Engineer: The target is an archaeal AraC-type arabinose-binding/dimerisation domain-containing protein: MLVKKEKRTEKKIADGCIVWEYPLGNESLDFALTKIDGRFPESGKTMNKVCQELYYIISGKGTIYIDEKEIGLNEGDLFLIEPLKKYHVIDENLIMALPTSPAWYPEQQELFDE

The starting antibody Fv, its heavy (HC) and light (LC) chains each numbered sequentially, is: VH: EVQLQQSGPVLVKPGASVKISCKASGYIFTIYLIHWVRQSNGKSLEWIGRIATIDGDTSYKHNFKDKASLTVDKSSSTAYMELHSLTSEDSAVYYCARSQLGYWGQGTTLTVSS VL: QAVVTQESALTTSPGETVTLTCRSSTGEITFFEYLNWVQEKPDHLFTGLIAGSGRRVPGVPARFSGSLIGDKAALTITGAQTEDEAIYFCALVTIKDAVFGGGTKLTVL

Computed backbone of the complex, before any changes:
């Protein structure tokens, strides 16, 4: 199966945060590209209840705050975000690939005020 | 093909408890949550609660916290709702539905009669 | 707590385009990705139509579409058919809870 770049869906999540979703039609695997400059989420923290999420850093820099840790993310790095972990990221023109398993859906995401 | 098959109709006396089953097939059970909903007198839907099938985590509407208990059996891909201390006001049709409400069980009619 | 409101009833004719609306008290675009549409047909037959962000559930006819119009979510039936006579519920579904609208009775004459 081929998903051409022209068939992807663009979403603006916030100022400086864009997601390009590649529709695979598969409940076990999903893929997106994202560009983030700034904080995600804009306030508070986010968590996946079900999905494992990979951050593969294509370019730029970021810092993920997860499990009371502060972890630097650099070009070529791969970071696994496990389910049930609250996190936020602060990014400097970060472009990354976001595979998930299973396929991501909004209901499984929880947002927290902080 | 996604299916949610519920247990059959139940007639009980006030004060009893009942357990309604919802057997899922046609998808990976742990990817999605199961919601429980009831419909009384043919119009409005009341959300009772939901269970995350992956870890058994539950969330209930406030007025159902002492009325309903949700569980899952991963080995049989089955969700359960136990209803306690039944009164005639609990007579309704009860449904299970998968995350995002895309797929519904056929309903289980509960009649509580003295 | 979010309050979800819908028209109580709408009437259309076969072949017409009809739009049902759904408003949450939060009114935000993020509400649309948690907004789902469900059809109830006679004998308590519930079928999911739209699963967040306007995505049709597999097998749902293409005449059903979900969108955002202003601050309201919309279910549009393009070329309504007599079998589309039903009650339509919208629901705001998150990991914490689900809130149903009161339902719109669609009559197709």
């Amino acid at each position: 199966m081929l998903v051409k770049k022209e068939k992807r869906t663009e979403k603006k999540i916030a100022d400086g945060c864009i997601v390009w979703e590649y529709p695979l039609g598969n409940e076990s695997l999903d893929f997106a590209l994202t560009k983030i400059d700034g904080r995600f989420p804009e306030s508070g923290k986010t968590m996946n209840k079900v999905c494992q999420e990979l951050y593969y850093i294509i370019s730029g820099k970021g810092t993920i705050y997860i499990d009371e840790k502060e972890i630097g993310l650099n070009e070529g790095d791969l970071f696994l975000i496990e389910p049930l972990k609250k996190y936020h990221v602060i990014d400097e023109n970060l472009i990354m690939a976001l595979p998930t398993s299973p396929a991501w859906y909004p209901e499984q995401q929880e947002l927290f005020d902080e | 093909e996604v299916q949610l098959q519920q247990s059959g109709p139940v007639l009980v006396k006030p004060g009893a408890s009942v357990k309604i089953s919802c057997k899922a097939s046609g998808y990976i059970f742990t990817i999605y949550l199961i919601h429980w909903v009831r419909q009384s007198n043919g119009k409005s839907l009341e959300w009772i609660g939901r269970i995350a099938t992956i870890d058994g985590d539950t969330s209930y509407k406030h007025n159902f916290k002492d009325k309903a208990s949700l569980t899952v059996d991963k080995s049989s891909s089955t969700a359960y709702m136990e209803l306690h201390s039944l009164t005639s006001e609990d007579s309704a049709v009860y449904y299970c539905a998968r995350s995002q409400l895309g797929y519904w069980g056929q309903g289980t009619t509960l009649t509580v009669s003295s | 707590q979010a309050v979800v409101t819908q028209e109580s009833a709408l009437t259309t004719s076969p072949g017409e385009t009809v739009t049902l609306t759904c408003r949450s008290s939060t009114g935000e675009i993020t509400f649309f990705e948690y907004l789902n549409w469900v059809q109830e047909k006679p004998d308590h037959l519930f079928t999911g139509l739209i699963a967040g962000s306007g995505r049709r559930v597999p097998g749902v006819p293409a005449r059903f579409s979900g969108s955002l119009i202003g601050d309201k979510a919309a279910l549009t039936i393009t070329g309504a058919q007599t079998e589309d006579e039903a009650i339509y519920f919208c629901a705001l579904v998150t990991i914490k809870d689900a809130v149903f609208g009161g339902g719109t009775k669609l009559t197709v004459l």

Analyst: Every structure and binding effect discussed here is computed, not measured.

Engineer: HC Ile31 hydrogen-bonds through its backbone to target Tyr105; LC Arg55 has no stable contact. True or false: HC Ile31Val with LC Arg55Ser binds less tightly than the starting design.

Analyst: False; it is predicted to bind more tightly and becomes the current lead. The valine keeps that bond and adds target Pro102, while the serine grazes target Pro23 through Gly25. Either change could be responsible.

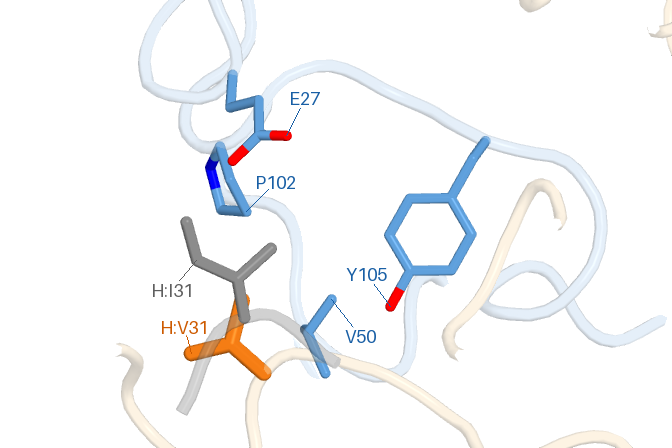
HC Ile31Val, old side chain gray and new orange, with target Pro102 and Tyr105 in blue. Here and below, any dashes link polar atoms that lie close in one sampled model; a bond that most other predictions lack is treated as absent in the text.

Engineer: HC Ser99 and Gln100 touch target Tyr105, the glutamine also hydrogen-bonding to target Glu107. LC Gly54 grazes target Pro23; LC Val93 meets target Glu107. Do HC Ser99Ala and Gln100Gly with LC Gly54Ala and Val93Thr reduce affinity?

Analyst: No, predicted affinity increases, so all four stay. The alanines rest against target Tyr105 and Pro23, while glycine and threonine only brush target Glu107. Small residues may fit well enough to offset the lost bonds.

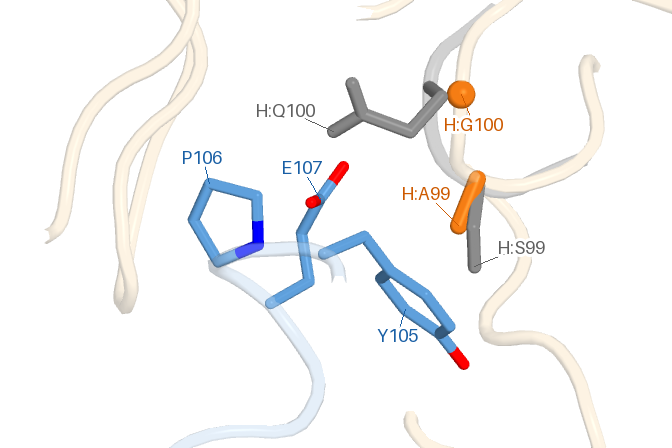
HC Gln100Gly and Ser99Ala beside target Tyr105, Pro106 and Glu107.

Engineer: HC Asp57 and Arg98 form salt bridges with target Lys49 and Glu27. LC Tyr34 hydrogen-bonds to target Trp104's backbone; LC Thr94 skims target Pro106 and Glu107. Categorise HC Asp57Glu and Arg98Asn with LC Tyr34Ile and Thr94Val: affinity-enhancing, reducing or neutral.

Analyst: Strongly affinity-reducing, by prediction. Both bridges and the hydrogen bond vanish, probably explaining the drop; the isoleucine retains only target Pro106.

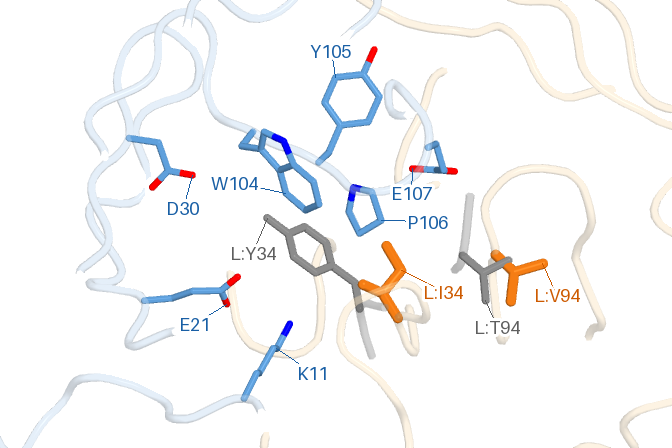
LC Tyr34Ile and Thr94Val beside target Trp104 through Glu107.

Engineer: LC Phe31 touches target Lys12, Ile13 and Val19; LC Tyr34 covers target Trp104 through Pro106. LC Ser53 grazes target Thr9 and Lys11; LC Ser55 meets target Pro23. Is the LC Phe31Ile, Tyr34His, Ser53Asp and Ser55Gln variant stronger or weaker than the current lead?

Analyst: Neither; it is modelled about on par and isn't kept. Isoleucine adds target Lys11 and Phe40, aspartate bridges to target Lys11, and glutamine gains hydrogen bonds. Losing the bonds to target Lys12 and Trp104 may cancel those gains.

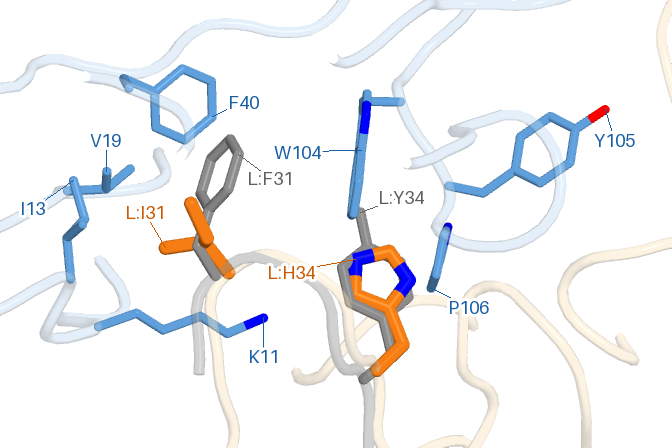
LC Phe31Ile and Tyr34His with target Ile13, Val19, Phe40 and Trp104.

Engineer: HC Tyr32 lies against target Tyr105, HC Arg98 pairs with target Glu27, and LC Thr93 and Thr94 skim target Pro106 and Glu107. Are HC Tyr32Arg and Arg98Thr with LC Thr93Ile and Thr94Pro deleterious?

Analyst: Yes, severely so in the prediction. No reliable arrangement of the complex emerges, so contacts can't explain why.

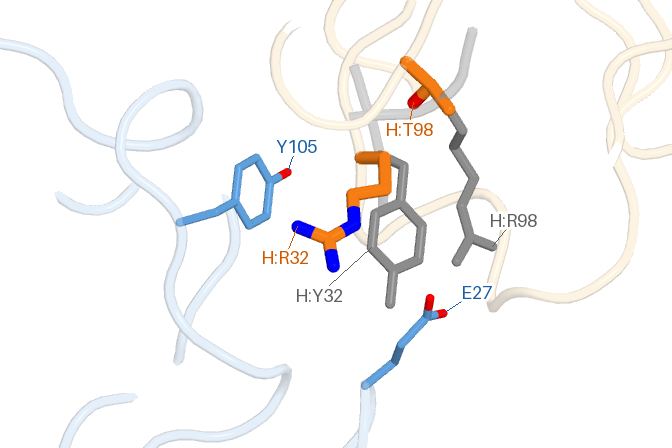
HC Tyr32Arg and Arg98Thr with target Glu27 and Tyr105.

Engineer: HC Ala52 just reaches target Lys49, as LC Ser53 does target Thr9 and Lys11. What are HC Ala52Leu and LC Ser53Asp likely to do to binding?

Analyst: They are expected to diminish it. Leucine presses against target Lys49; aspartate bridges to target Lys11 but approaches target Glu21. Crowding or charge repulsion may contribute.

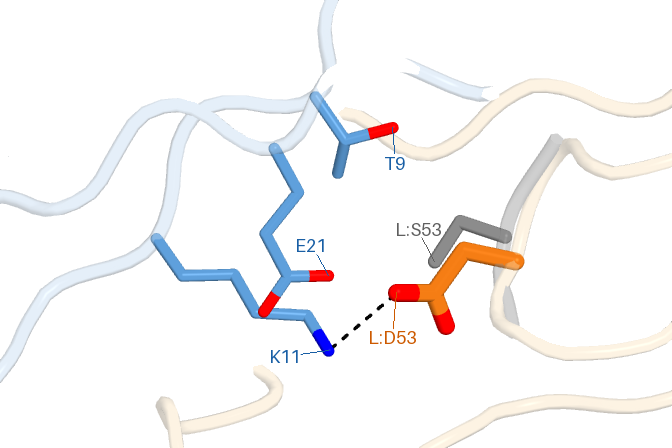
LC Ser53Asp among target Thr9, Lys11 and Glu21.

Engineer: HC Leu33 contacts target Tyr105, Glu107 and Gln108; HC Ala52 grazes target Lys49. True or false: HC Leu33Ala with Ala52Leu binds less tightly than the current lead.

Analyst: False; predicted binding is roughly equal, and the lead stands. Alanine sheds some packing while the new leucine reaches target Lys49 and Glu107, perhaps compensating.

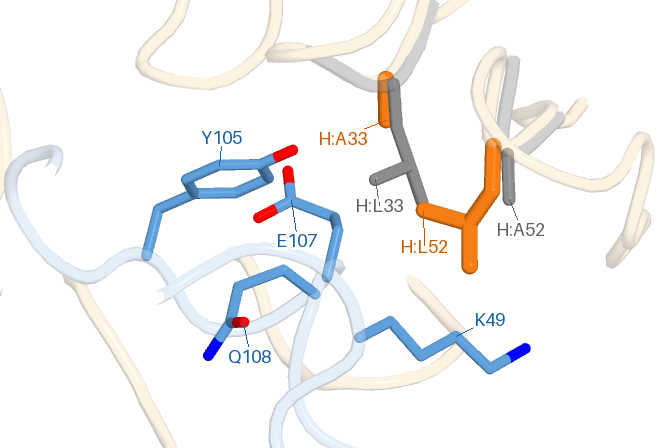
HC Leu33Ala and Ala52Leu with target Lys49, Tyr105 and Glu107.

Engineer: HC Ala52 still grazes target Lys49, and LC Tyr34 covers target Trp104 through Pro106. Does HC Ala52Leu with LC Tyr34His reduce affinity?

Analyst: Yes, computed affinity falls sharply. Leucine meets target Lys49; histidine loses target Tyr105 and the bond to target Trp104. Both changes appeared in neutral variants, so their effects probably depend on context.

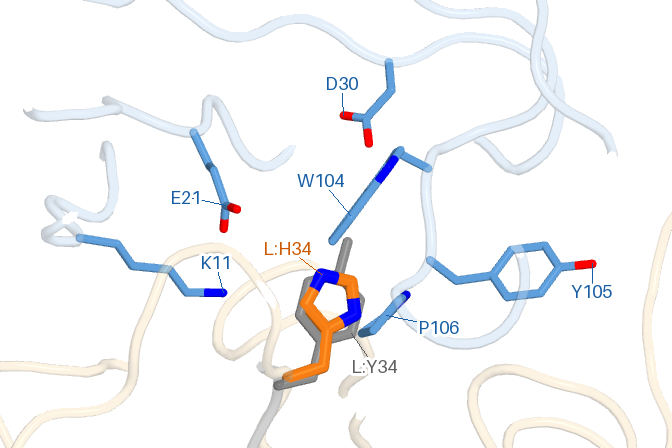
LC Tyr34His beside target Trp104, Tyr105 and Pro106.

Engineer: HC Tyr32 and Leu33 touch target Tyr105, LC Ile29 skims target Lys11 and Lys12, and LC Ala54 meets target Pro23. Categorise HC Tyr32Met and Leu33Lys with LC Ile29Arg and Ala54Gln: enhancing, reducing or neutral.

Analyst: Greatly reducing, in the model. The lysine bridges to target Glu110, but glutamine trades target Pro23 for Thr9, and LC Phe31 loses its backbone bond to target Lys12. The arginine may suit that lysine-rich strand poorly.

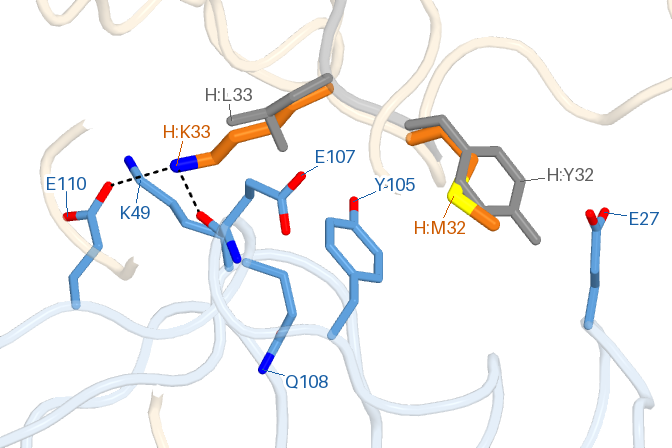
HC Leu33Lys and Tyr32Met with target Glu27, Tyr105 and Glu110.

Engineer: HC His35 hydrogen-bonds to target Glu107, and LC Glu33 and Tyr34 to target Lys11 and Trp104. LC Ile95 touches target Gln109 and Leu111. Is HC His35Thr with LC Glu33Leu, Tyr34Lys and Ile95Thr stronger or weaker?

Analyst: Predicted far weaker. Leucine keeps the backbone bond, but HC Thr35 loses target Glu107. The lysine pairs with target Glu21 while nearing positive target Lys11. Lost hydrogen bonds plausibly outweigh the new bridge.

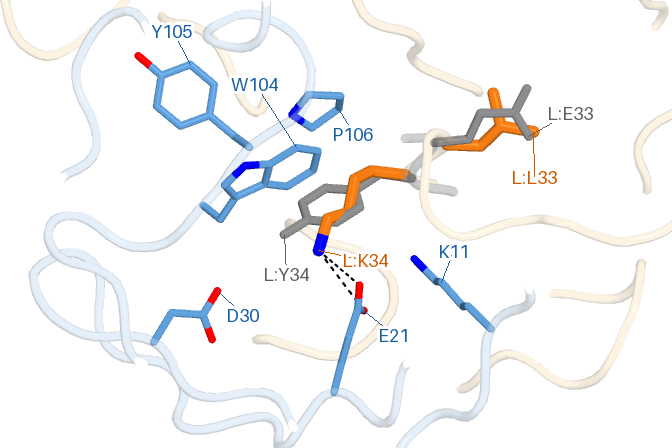
LC Tyr34Lys and Glu33Leu with target Lys11, Glu21 and Trp104.

Engineer: HC Leu33 touches target Tyr105, Glu107 and Gln108, and LC Phe31 target Ile13 and Val19. LC Tyr34 covers target Trp104 through Pro106; LC Thr94 skims target Glu107. Is HC Leu33Ala with LC Phe31Ile, Tyr34His and Thr94Ala deleterious?

Analyst: No, it is predicted to be advantageous and becomes the current lead. Isoleucine spans target Lys11, Ile13, Val19 and Phe40, histidine keeps the tyrosine's packing, and LC Lys96 gains a bridge to target Glu110. A branched side chain may suit that largely hydrophobic patch, though no change is isolated.

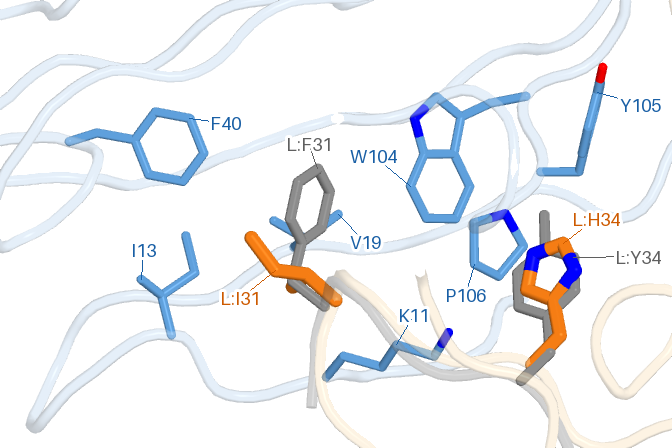
LC Phe31Ile and Tyr34His with target Ile13, Phe40 and Tyr105.

Engineer: LC Ile29, Gly52, Ser55 and Ala94 lightly touch target Lys11, Glu21, Pro23 and Pro106, respectively. What are LC Ile29Trp, Gly52Lys, Ser55Leu and Ala94Trp likely to do?

Analyst: Diminish predicted binding greatly. The lysine bridges to target Asp30 and leucine meets target Gly25, but neighbouring binder residues lose contacts with target Lys11 and Pro23. Added bulk may displace the loops.

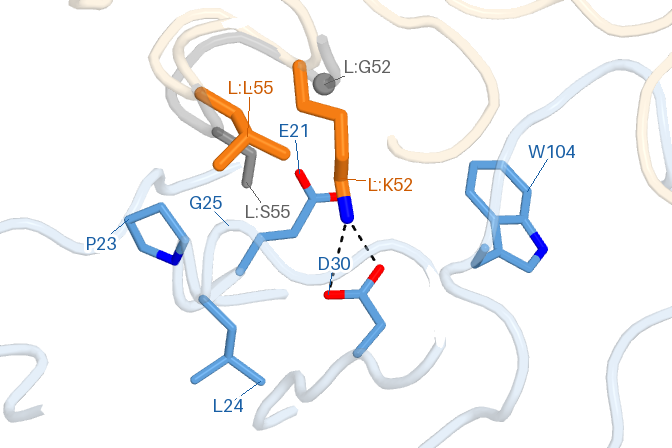
LC Ser55Leu and Gly52Lys with target Glu21, Gly25 and Asp30.

Engineer: HC Asp57 and Arg98 pair with target Lys49 and Glu27. LC Ile29 grazes target Lys11; LC Ile95 touches target Gln109 and Leu111. True or false: HC Asp57Glu and Arg98Asn with LC Ile29Tyr and Ile95Gln bind less tightly.

Analyst: True, far less tightly by prediction. Glutamate preserves its bridge and glutamine hydrogen-bonds to target Gln109. Losing target Leu111 and the bridges to target Glu27 and Glu110 probably matters more.

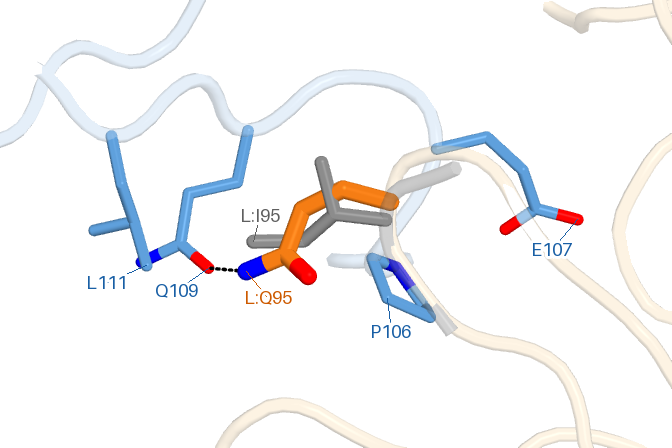
LC Ile95Gln beside target Gln109 and Leu111.

Engineer: HC Tyr32 rests on target Tyr105; LC Ser55 brushes target Pro23 through Gly25. Does HC Tyr32Asp with LC Ser55Pro reduce affinity?

Analyst: Yes, modelled affinity drops steeply. Proline meets target Pro23, while aspartate offers target Tyr105 only a backbone bond and HC Ala99 loses that residue too. Uncovering its ring may be costly.

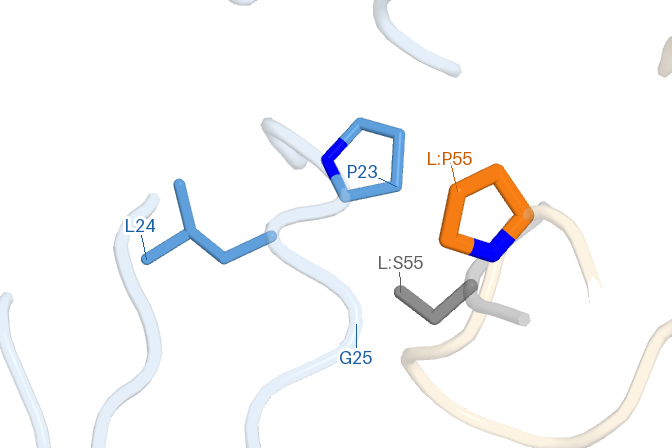
LC Ser55Pro beside target Pro23, Leu24 and Gly25.

Engineer: From those same contacts, is HC Tyr32Val with LC Ser55Phe stronger or weaker than the current lead?

Analyst: Weaker, as computed. Phenylalanine lies against target Gly25 and Asn26, but valine scarcely reaches target Tyr105, suggesting it is too short to replace tyrosine.

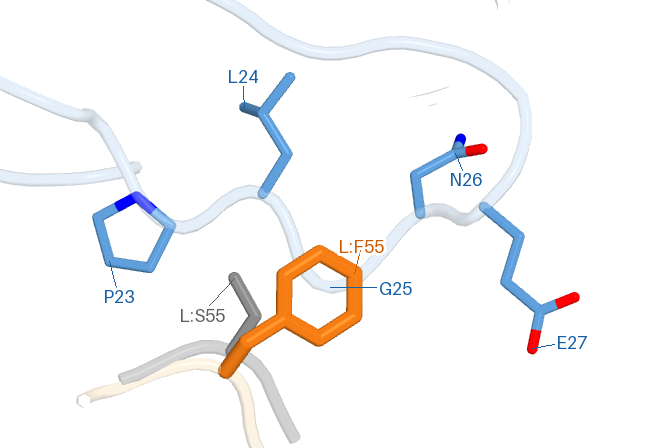
LC Ser55Phe beside target Gly25 and Asn26.

Engineer: HC Tyr32 and His35 engage target Tyr105 and Glu107; LC Ala54 and Ser55 adjoin target Pro23. Are HC Tyr32Glu and His35Lys with LC Ala54Met and Ser55Ile deleterious?

Analyst: Yes, they are predicted to be highly deleterious. The binder's placement is too uncertain to suggest a cause.

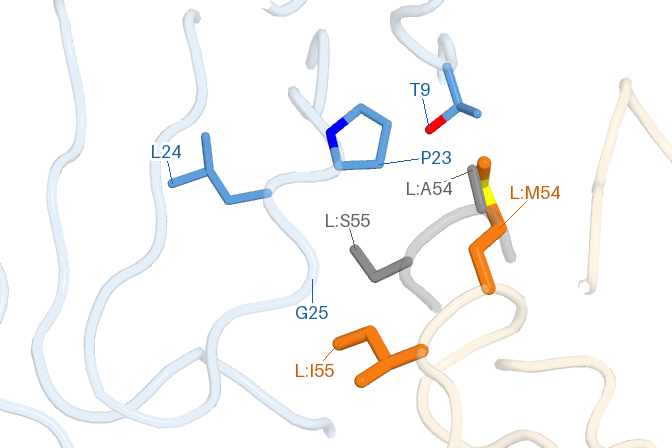
LC Ala54Met and Ser55Ile with target Thr9 and Pro23 through Gly25.

Engineer: Which design comes out best?

Analyst: The variant that added HC Leu33Ala and LC Phe31Ile, Tyr34His and Thr94Ala to the first two sets of changes, predicted to bind far better than the start: VH: EVQLQQSGPVLVKPGASVKISCKASGYIFTVYAIHWVRQSNGKSLEWIGRIATIDGDTSYKHNFKDKASLTVDKSSSTAYMELHSLTSEDSAVYYCARAGLGYWGQGTTLTVSS VL: QAVVTQESALTTSPGETVTLTCRSSTGEITIFEHLNWVQEKPDHLFTGLIAGSASRVPGVPARFSGSLIGDKAALTITGAQTEDEAIYFCALTAIKDAVFGGGTKLTVL

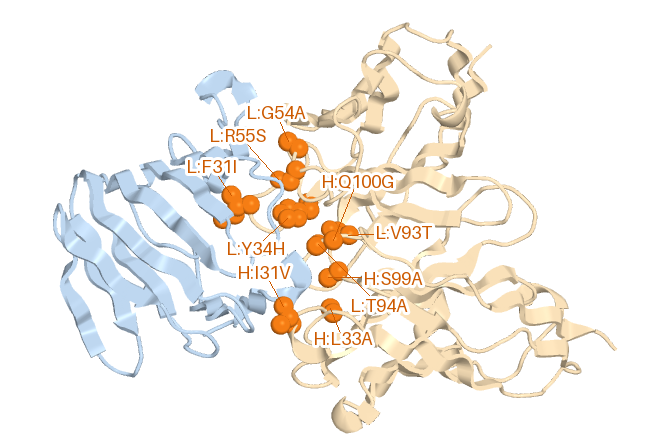
The final complex, target pale blue and binder pale orange, with changed side chains as orange spheres.

Engineer: What does this target want from a binder?

Analyst: The predictions favor surrounding target Trp104 through Glu107 with rings at HC Tyr32, HC His35 and LC His34, alongside small residues at HC 33, 99 and 100. They favor hydrophobic LC Ile31 against target Ile13, Val19 and Phe40, and LC Ile95 against target Leu111. Charges pair HC Asp55 and Asp57 with target Lys49, HC Arg98 with target Glu27, and LC Lys96 with target Glu110.

They disfavor replacing HC Tyr32, His35 or Arg98, placing bulky hydrophobic residues at LC 54 or 55, and enlarging HC Ala52 while HC Leu33 remains. Because every variant combines changes, these preferences for individual positions are inferences.